Researcher: The target is a MerR-type helix-turn-helix domain protein from Actinomycetes, and the binder is a nanobody.

Target sequence: MRIGEFARRTGVSERALRYYEEQGLLTPERRPSGYRVYGDADVAAVRRIRILLGAGLNTAQILEILPCIVDEDGWLTPDCPELVEALREQRARIDSAIGELESTRANLDTIIGREKAAVSRGTRPPS

Starting nanobody: QVQLQESGGGLVAAGGSLRLSCAASGNIDDFYFMGWYRQAPGKERELVASIFDDGTTNYADSVKGRFTISRDNAKNTVYLAMASLKPEDTAVYYCAASRAEFGPFLPLLANVLDYWGQGTQVTVSS

Backbone model:
């Protein structure tokens, strides 16, 4: 299939697909006329790229780890220690961000709780 | 290779205004996402303002209503207009961009961005 149909099938813009090829993440066949031809292997490759981007990896990280990835049961299985370490580092970054958001929420809960205490005291007239 | 270069930083009194510029060496129409991040001493980089290729903009709550992101494709430049500046806005401000496509929350993680400028210092005095 050509890039237009491939973009529709994968849900990725033609601009992004060309970028992924530039970065070495895709290697579609070329016809003698120079246009790109995409097959089922390319659909699978884009699916892996989208999963890894959705996990918050950048394209340079994805390029390094794609050779260590096998597709099992519709998900990606890491096949080497370097990939597992990279994924744990990304998970740690996400955990840190979640911790900051939880702390922010806890501060708001404290402020809200003081309003509830003030409302409870509001039934007594001030001296 | 696309390079990003920030300018317009400096020292400004509280309540003042600055406009940051981010000039791209390539065509900014190629970017899916462009954004401004800032890093105060001892803190991690945080997303301040962003603009997607469809024109959708987003702002951190701490700057909403005070900062405006915009882009000028003819000049290959993205701007951050900063008004009502506070000492808490003191940081190094970085322009960042991506040609990869992702969901709207992933840019909160700075590591997802492929292109970064060198940064420009903004200092707000009390």
């Amino acid at each position: 299939m050509r890039i237009g149909e491939f973009a529709r099938r994968t849900g990725v813009s033609e601009r992004a697909l060309r970028y992924y090829e530039e970065q070495g993440l895709l290697t579609p066949e070329r016809r003698p006329s120079g246009y790109r031809v995409y097959g089922d292997a390319d659909v699978a490759a884009v699916r892996r790229i989208r999963i890894l981007l959705g996990a918050g990896l950048n394209t340079a990280q994805i390029l390094e780890i794609l050779p260590c990835i096998v597709d099992e049961d519709g998900w990606l299985t890491p096949d080497c220690p370097e990939l597992v370490e990279a994924l744990r580092e990304q998970r740690a970054r996400i955990d840190s961000a979640i911790g900051e958001l939880e702390s922010t929420r806890a501060n708001l809960d404290t402020i809200i709780g003081r309003e509830k205490a003030a409302v409870s005291r509001g039934t007594r007239p001030p001296s | 290779q696309v390079q990003l270069q920030e300018s317009g930083g400096g020292l400004v009194a509280a309540g003042g205004s600055l406009r940051l510029s981010c000039a791209a060496s390539g065509n900014i129409d190629d970017f899916y996402f462009m954004g401004w991040y800032r890093q105060a001493p001892g803190k991690e980089r945080e997303l301040v303002a962003s603009i997607f290729d469809d024109g959708t903009t987003n702002y951190a709550d701490s700057v909403k209503g005070r900062f405006t992101i915009s882009r000028d494709n003819a000049k290959n430049t993205v701007y951050l207009a900063m008004a009502s500046l506070k000492p808490e806005d003191t940081a190094v401000y970085y322009c960042a961009a991506s040609r990869a496509e992702f969901g709207p929350f992933l840019p909160l993680l700075a590591n997802v961005l492929d292109y970064w400028g060198q940064g420009t210092q903004v200092t707000v005095s009390s």

What is the site like?

Modeller: It is mostly helical. One side presents the target's Arg15, Tyr19 and Tyr20, the middle runs from Leu53 through a glycine-containing loop to Gln61, and a further helix supplies Gln90, Arg93 and Ile94. The nanobody meets it mainly through CDR3, numbered here sequentially along the chain. All structures and binding outcomes we discuss are computer predictions, not measurements.

Researcher: Does a variant with the binder's Phe31 to Trp, Leu109 to Ile and Asp114 to Arg outperform the starting design?

Modeller: It is predicted to underperform badly, with no reliable pose. Phe31 in CDR1 only grazes the target's Arg15. In CDR3, Leu109 rests on target Ile94, and Asp114 hydrogen-bonds to target Tyr19 and Thr59. Arginine cannot accept those bonds as a carboxylate does, a plausible cause, though not an isolated one.

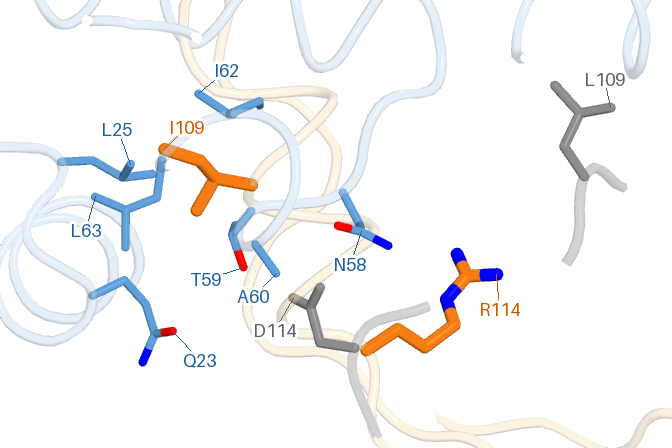
Leu109 to Ile and Asp114 to Arg, overlaid on the earlier pose near target Asn58 and Thr59, with old side chains gray, new ones orange and target residues blue. Throughout, dashed lines are the polar contacts of just the one model drawn; the discussion ignores those that don't recur across predictions.

Researcher: With Tyr32 to Arg and Leu109 to Asn, would the complex be more or less stable?

Modeller: Far less stable in the model, which finds no convincing placement. Arginine in CDR1 puts positive charge near the target's Arg15, which Tyr32 just brushes. Polar asparagine also seems a poor partner for the hydrocarbon side chain of target Ile94.

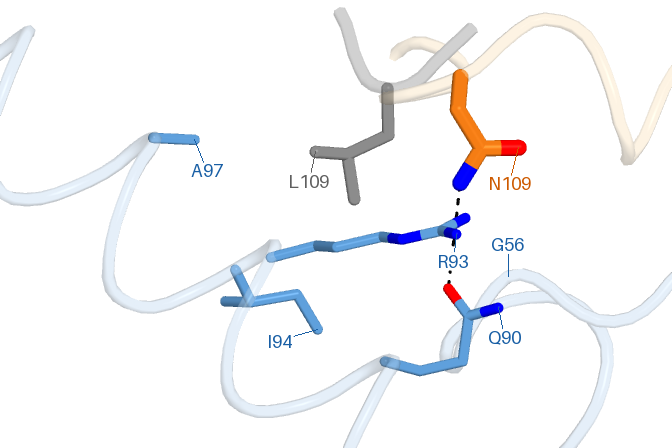
Leu109 to Asn beside target Arg93, Ile94 and Ala97.

Researcher: What is the net effect of Phe33 to Val, Arg99 to Tyr and Leu108 to Ile?

Modeller: A predicted gain, so this variant becomes the incumbent. In CDR3, Arg99 lies against target Tyr19 and forms a salt bridge with Glu22. Tyrosine gives up that bridge but touches both Tyr19 and Arg15, and its ring may suit that neighbourhood better than another positive charge. Ile108 newly reaches target Ala97, while position 33 makes no lasting contact either way. The binder's Asn111 also gains a hydrogen bond to Gln61, and its Asp53 loses packing against Arg15. No one change can take the credit.

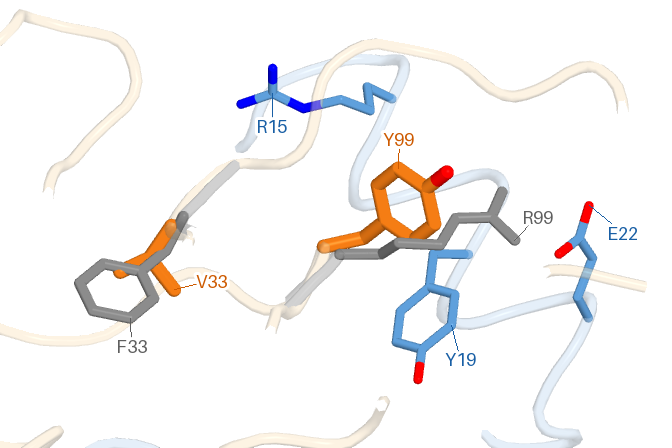
Arg99 to Tyr and Phe33 to Val, with target Arg15, Tyr19 and Glu22.

Researcher: Are Phe31 to Tyr and Leu106 to Asp deleterious?

Modeller: Yes, the pair is predicted to be severely so, leaving no dependable pose. Phe31 has little contact to lose, but Leu106 in CDR3 covers the target's Gly54 and Gly56. Aspartate there would probably shed water without finding a charged partner.

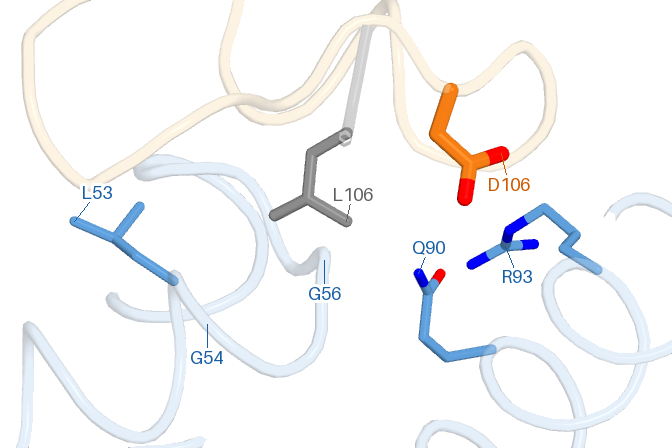
Leu106 to Asp, overlaid on the earlier pose near target Gly54 and Gly56.

Researcher: In which direction do Asp53 to Ile, Leu109 to Gln and Asp114 to Val push binding?

Modeller: Sharply downward in the prediction, and the pose becomes uncertain. Isoleucine cannot keep the salt bridge from Asp53 in CDR2 to target Arg15, nor can valine keep Asp114's side-chain hydrogen bonds. Glutamine meanwhile makes the contact with target Arg93 and Ile94 more polar. Any of these could matter.

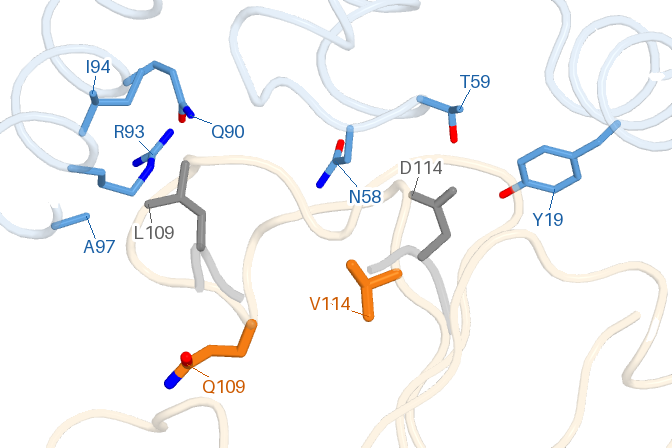
Asp114 to Val and Leu109 to Gln, overlaid on the earlier pose near target Tyr19, Thr59 and Ile94.

Researcher: How would you classify Asp29 to Tyr, Phe31 to Trp and Asn111 to Tyr?

Modeller: As strongly affinity-reducing in the model, with no trustworthy arrangement. In the incumbent, Asp29 in CDR1 touches target Arg15 and pairs with Arg18, while Asn111 hydrogen-bonds to Gly56, Asn58 and Gln61. The tyrosines remove a complementary charge and may crowd that compact network. The effect of enlarging the peripheral Phe31 is unclear.

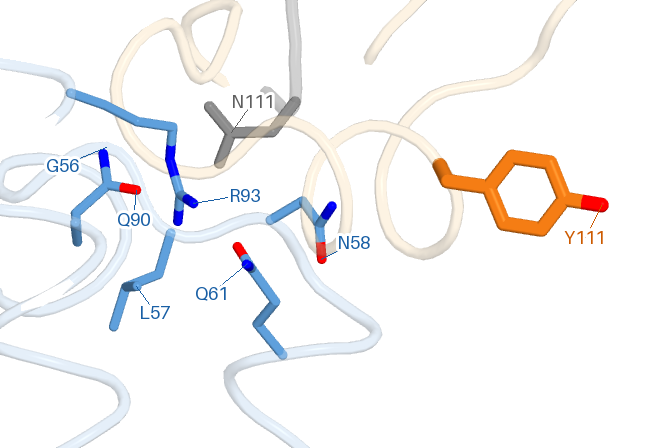
Asn111 to Tyr, overlaid on the earlier pose near target Gly56, Asn58 and Gln61.

Researcher: Does the variant with Leu106 to His, Leu109 to Glu and Asp114 to Phe beat the incumbent?

Modeller: It is expected to fall far short, without a settled pose. The leucines that cover the target's glycines and Ile94 turn polar, while the aspartate bonded to Tyr19 and Thr59 turns nonpolar. That likely mismatches all three patches.

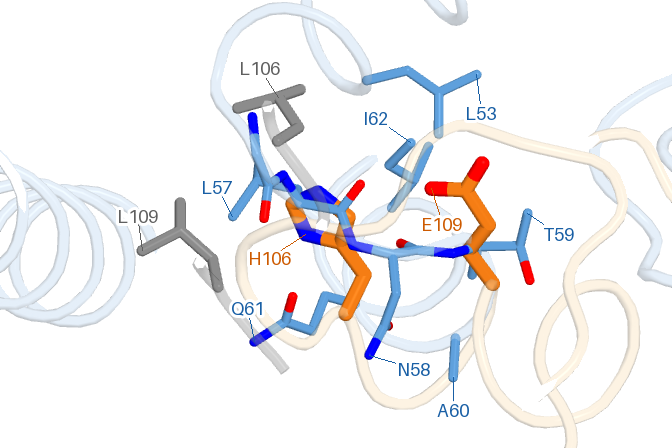
Leu109 to Glu and Leu106 to His, overlaid on the earlier pose with target Leu53, Gly56 and Asn58.

Researcher: Would Tyr32 to Ala and Ala100 to Gly make the complex more or less stable?

Modeller: Much less stable, by prediction, with no clear binding position. Glycine removes the methyl group with which Ala100 meets target Leu53, and may loosen CDR3. Tyr32 hardly reaches the target, so any role it has may lie in supporting the binder's own loops.

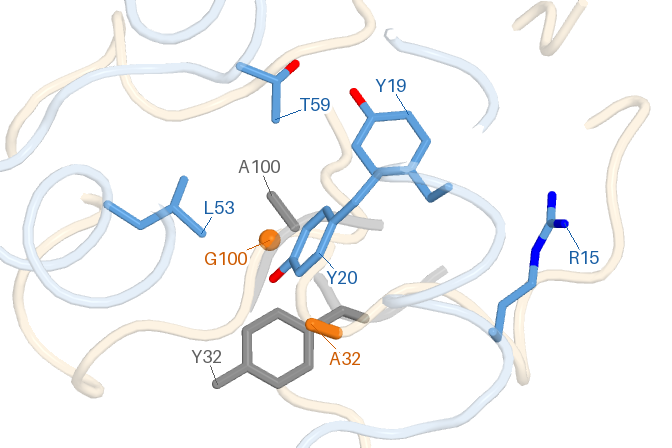
Ala100 to Gly and Tyr32 to Ala, with target Arg15, Tyr20 and Leu53.

Researcher: What is the net effect of Asp30 to Ser and Ala110 to Pro?

Modeller: A gain in predicted binding, and both are carried forward. The contacts do not explain it. Asp30 has a backbone hydrogen bond to target Arg15, which Ser30 only skims, and position 110 has no persistent contact before or after. Proline may help hold CDR3 in shape.

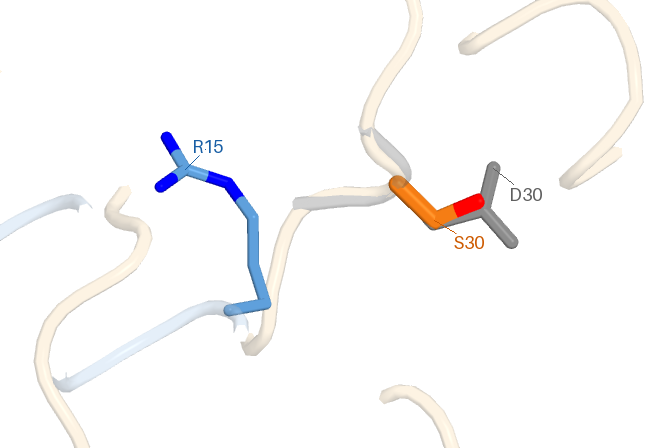
Asp30 to Ser beside target Arg15.

Researcher: Are Asp29 to Glu and Tyr115 to Lys deleterious?

Modeller: Yes, together they are predicted to cost a great deal. Glu29 keeps the charge but loses aspartate's contacts with target Arg15 and Arg18, suggesting that length matters too. At the end of CDR3, Lys115 loses the ring's contact with target Tyr19. The neighbouring Asp114 also lets go of Thr59.

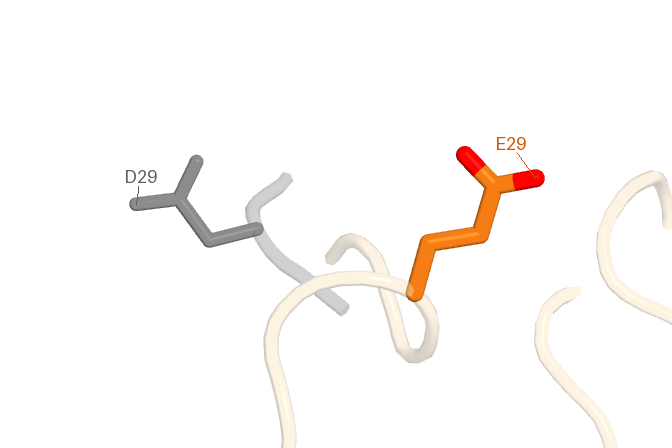
Asp29 to Glu, with the old binder overlaid on the new pose and no target residue near enough to draw.

Researcher: Which way do Tyr99 to Met, Asp114 to His and Tyr115 to Trp push binding?

Modeller: Steeply downward in the model, which offers no firm pose. All three original residues meet the target's Tyr19. Methionine lacks a ring, histidine lacks the negative charge and tryptophan is bulkier, so the fit around that tyrosine is probably disturbed.

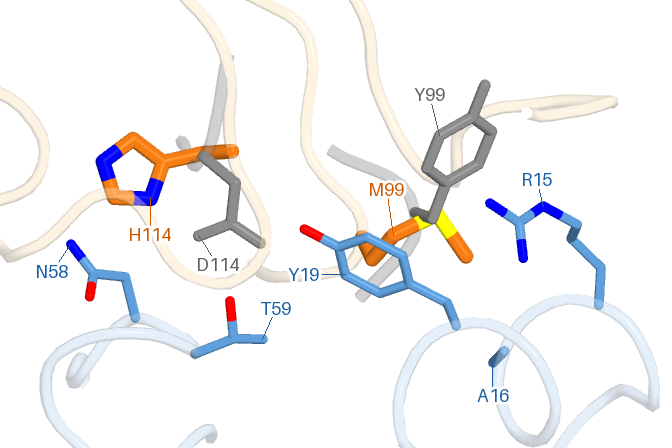
Tyr99 to Met and Asp114 to His, overlaid on the earlier pose near target Arg15, Tyr19 and Thr59.

Researcher: How do you classify Asp29 to Trp, Tyr99 to Asp and Asp114 to Ser?

Modeller: As greatly reducing predicted affinity, with the placement unresolved. Trp29 cannot form the salt bridge to target Arg18, Asp99 has no ring to lay against Arg15 and Tyr19, and Ser114 may be too short to link Tyr19 with Thr59.

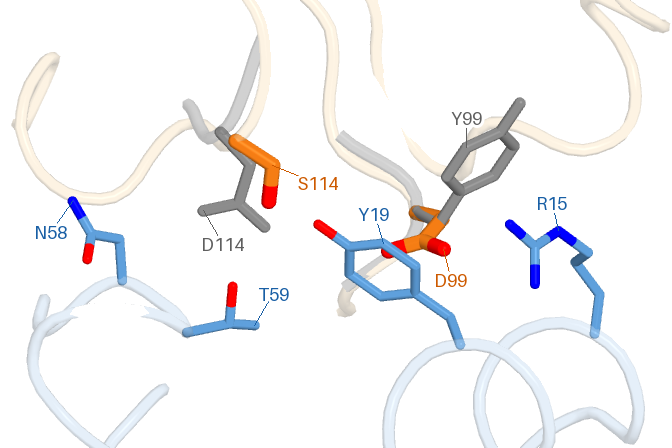
Tyr99 to Asp and Asp114 to Ser, overlaid on the earlier pose near target Arg15, Tyr19 and Thr59.

Researcher: Does the variant with Leu109 to Ser and Tyr115 to Ser outperform the incumbent?

Modeller: It is predicted to do far worse, and no credible pose emerges. Small, polar serines presumably cannot replace the surface that Leu109 offers target Ile94 and Tyr115 offers target Tyr19.

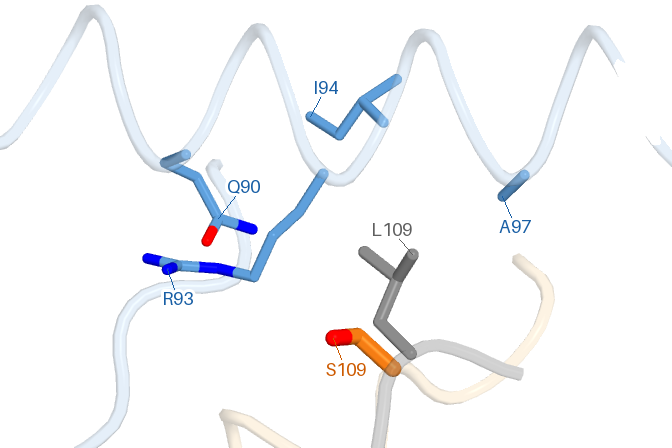
Leu109 to Ser, overlaid on the earlier pose near target Arg93 and Ile94.

Researcher: With Ser30 to Asp, Tyr99 to Arg and Ala100 to Val, is the complex more or less stable?

Modeller: Far less stable, as modelled, despite some new contacts. Arg99 regains target Glu22 but leaves Arg15, and position 30 stays marginal. Val100 touches target Tyr19 and Tyr20 as well as Leu53, and the binder's Tyr115 gains a hydrogen bond to Tyr19. However, its Glu101 loses a backbone hydrogen bond to Tyr20, and its Leu109 leaves Ile94. Valine may nudge the loop out of place, though the two reversions could also contribute.

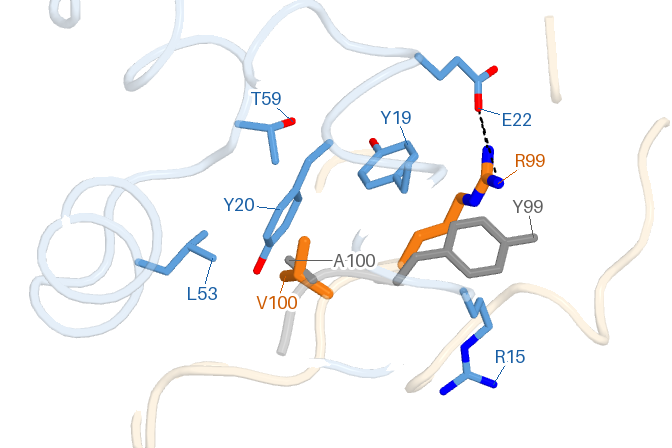
Ala100 to Val and Tyr99 to Arg among target Tyr19, Tyr20, Glu22 and Leu53.

Researcher: What is the net effect of Gly103 to Pro, Pro107 to Ala and Leu113 to Met?

Modeller: A computed gain, making a new incumbent. Pro103 settles against target Gly54, where the binder's glycine had no steady contact, and may stiffen CDR3. Positions 107 and 113 make no lasting target contact either way, and Leu106 loses its touch on Gly56. The three contributions cannot be separated.

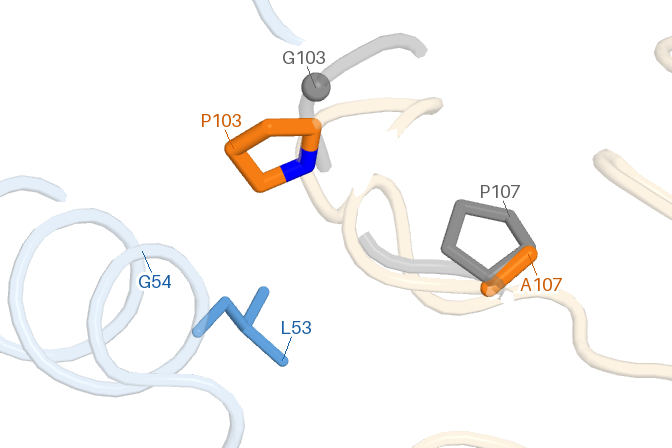
Gly103 to Pro and Pro107 to Ala, with target Leu53 and Gly54.

Researcher: Which design is best overall?

Modeller: That one, predicted to bind far better than the start, with a confidently modelled interface. It carries Ser30, Val33, Tyr99, Pro103, Ala107, Ile108, Pro110 and Met113.

Final nanobody: QVQLQESGGGLVAAGGSLRLSCAASGNIDSFYVMGWYRQAPGKERELVASIFDDGTTNYADSVKGRFTISRDNAKNTVYLAMASLKPEDTAVYYCAASYAEFPPFLAILPNVMDYWGQGTQVTVSS

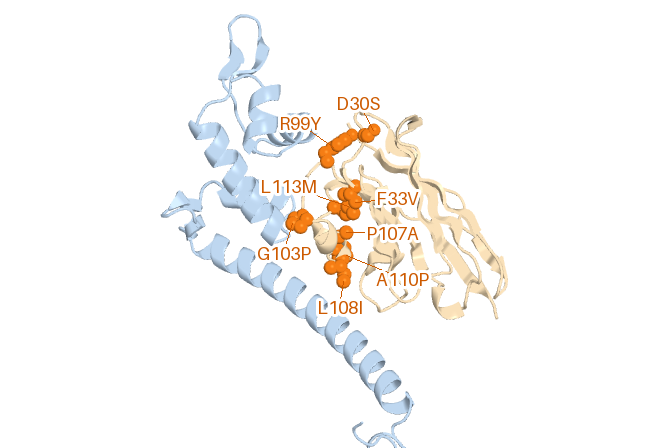
The final complex, with the target pale blue, the binder pale orange and side chains that differ from the start as orange spheres.

Researcher: What does this target want from a binder?

Modeller: The predictions favor acidic side chains facing its arginines: Asp29 for Arg18, and Asp53 and Glu101 for Arg15. Glu101, never varied, also hydrogen-bonds to target Ser13 and Tyr20. Around the target's Tyr19, they favor the rings of Tyr99 and Tyr115, with Asp114 linking it to Thr59.

The target's Leu53 and nearby glycines suit nonpolar partners: a small Ala100, plus Pro103, Leu106 and Val112. The binder's Asn111 supplies a compact amide for bonding to the target's loop and glutamines. Leu109 seems worth keeping, although its contact is not steady in the final model.

Avoid removing those acids or rings, making the leucines polar, resizing Ala100 or crowding Asn111. Since every variant combines changes, these preferences are inferences about each position.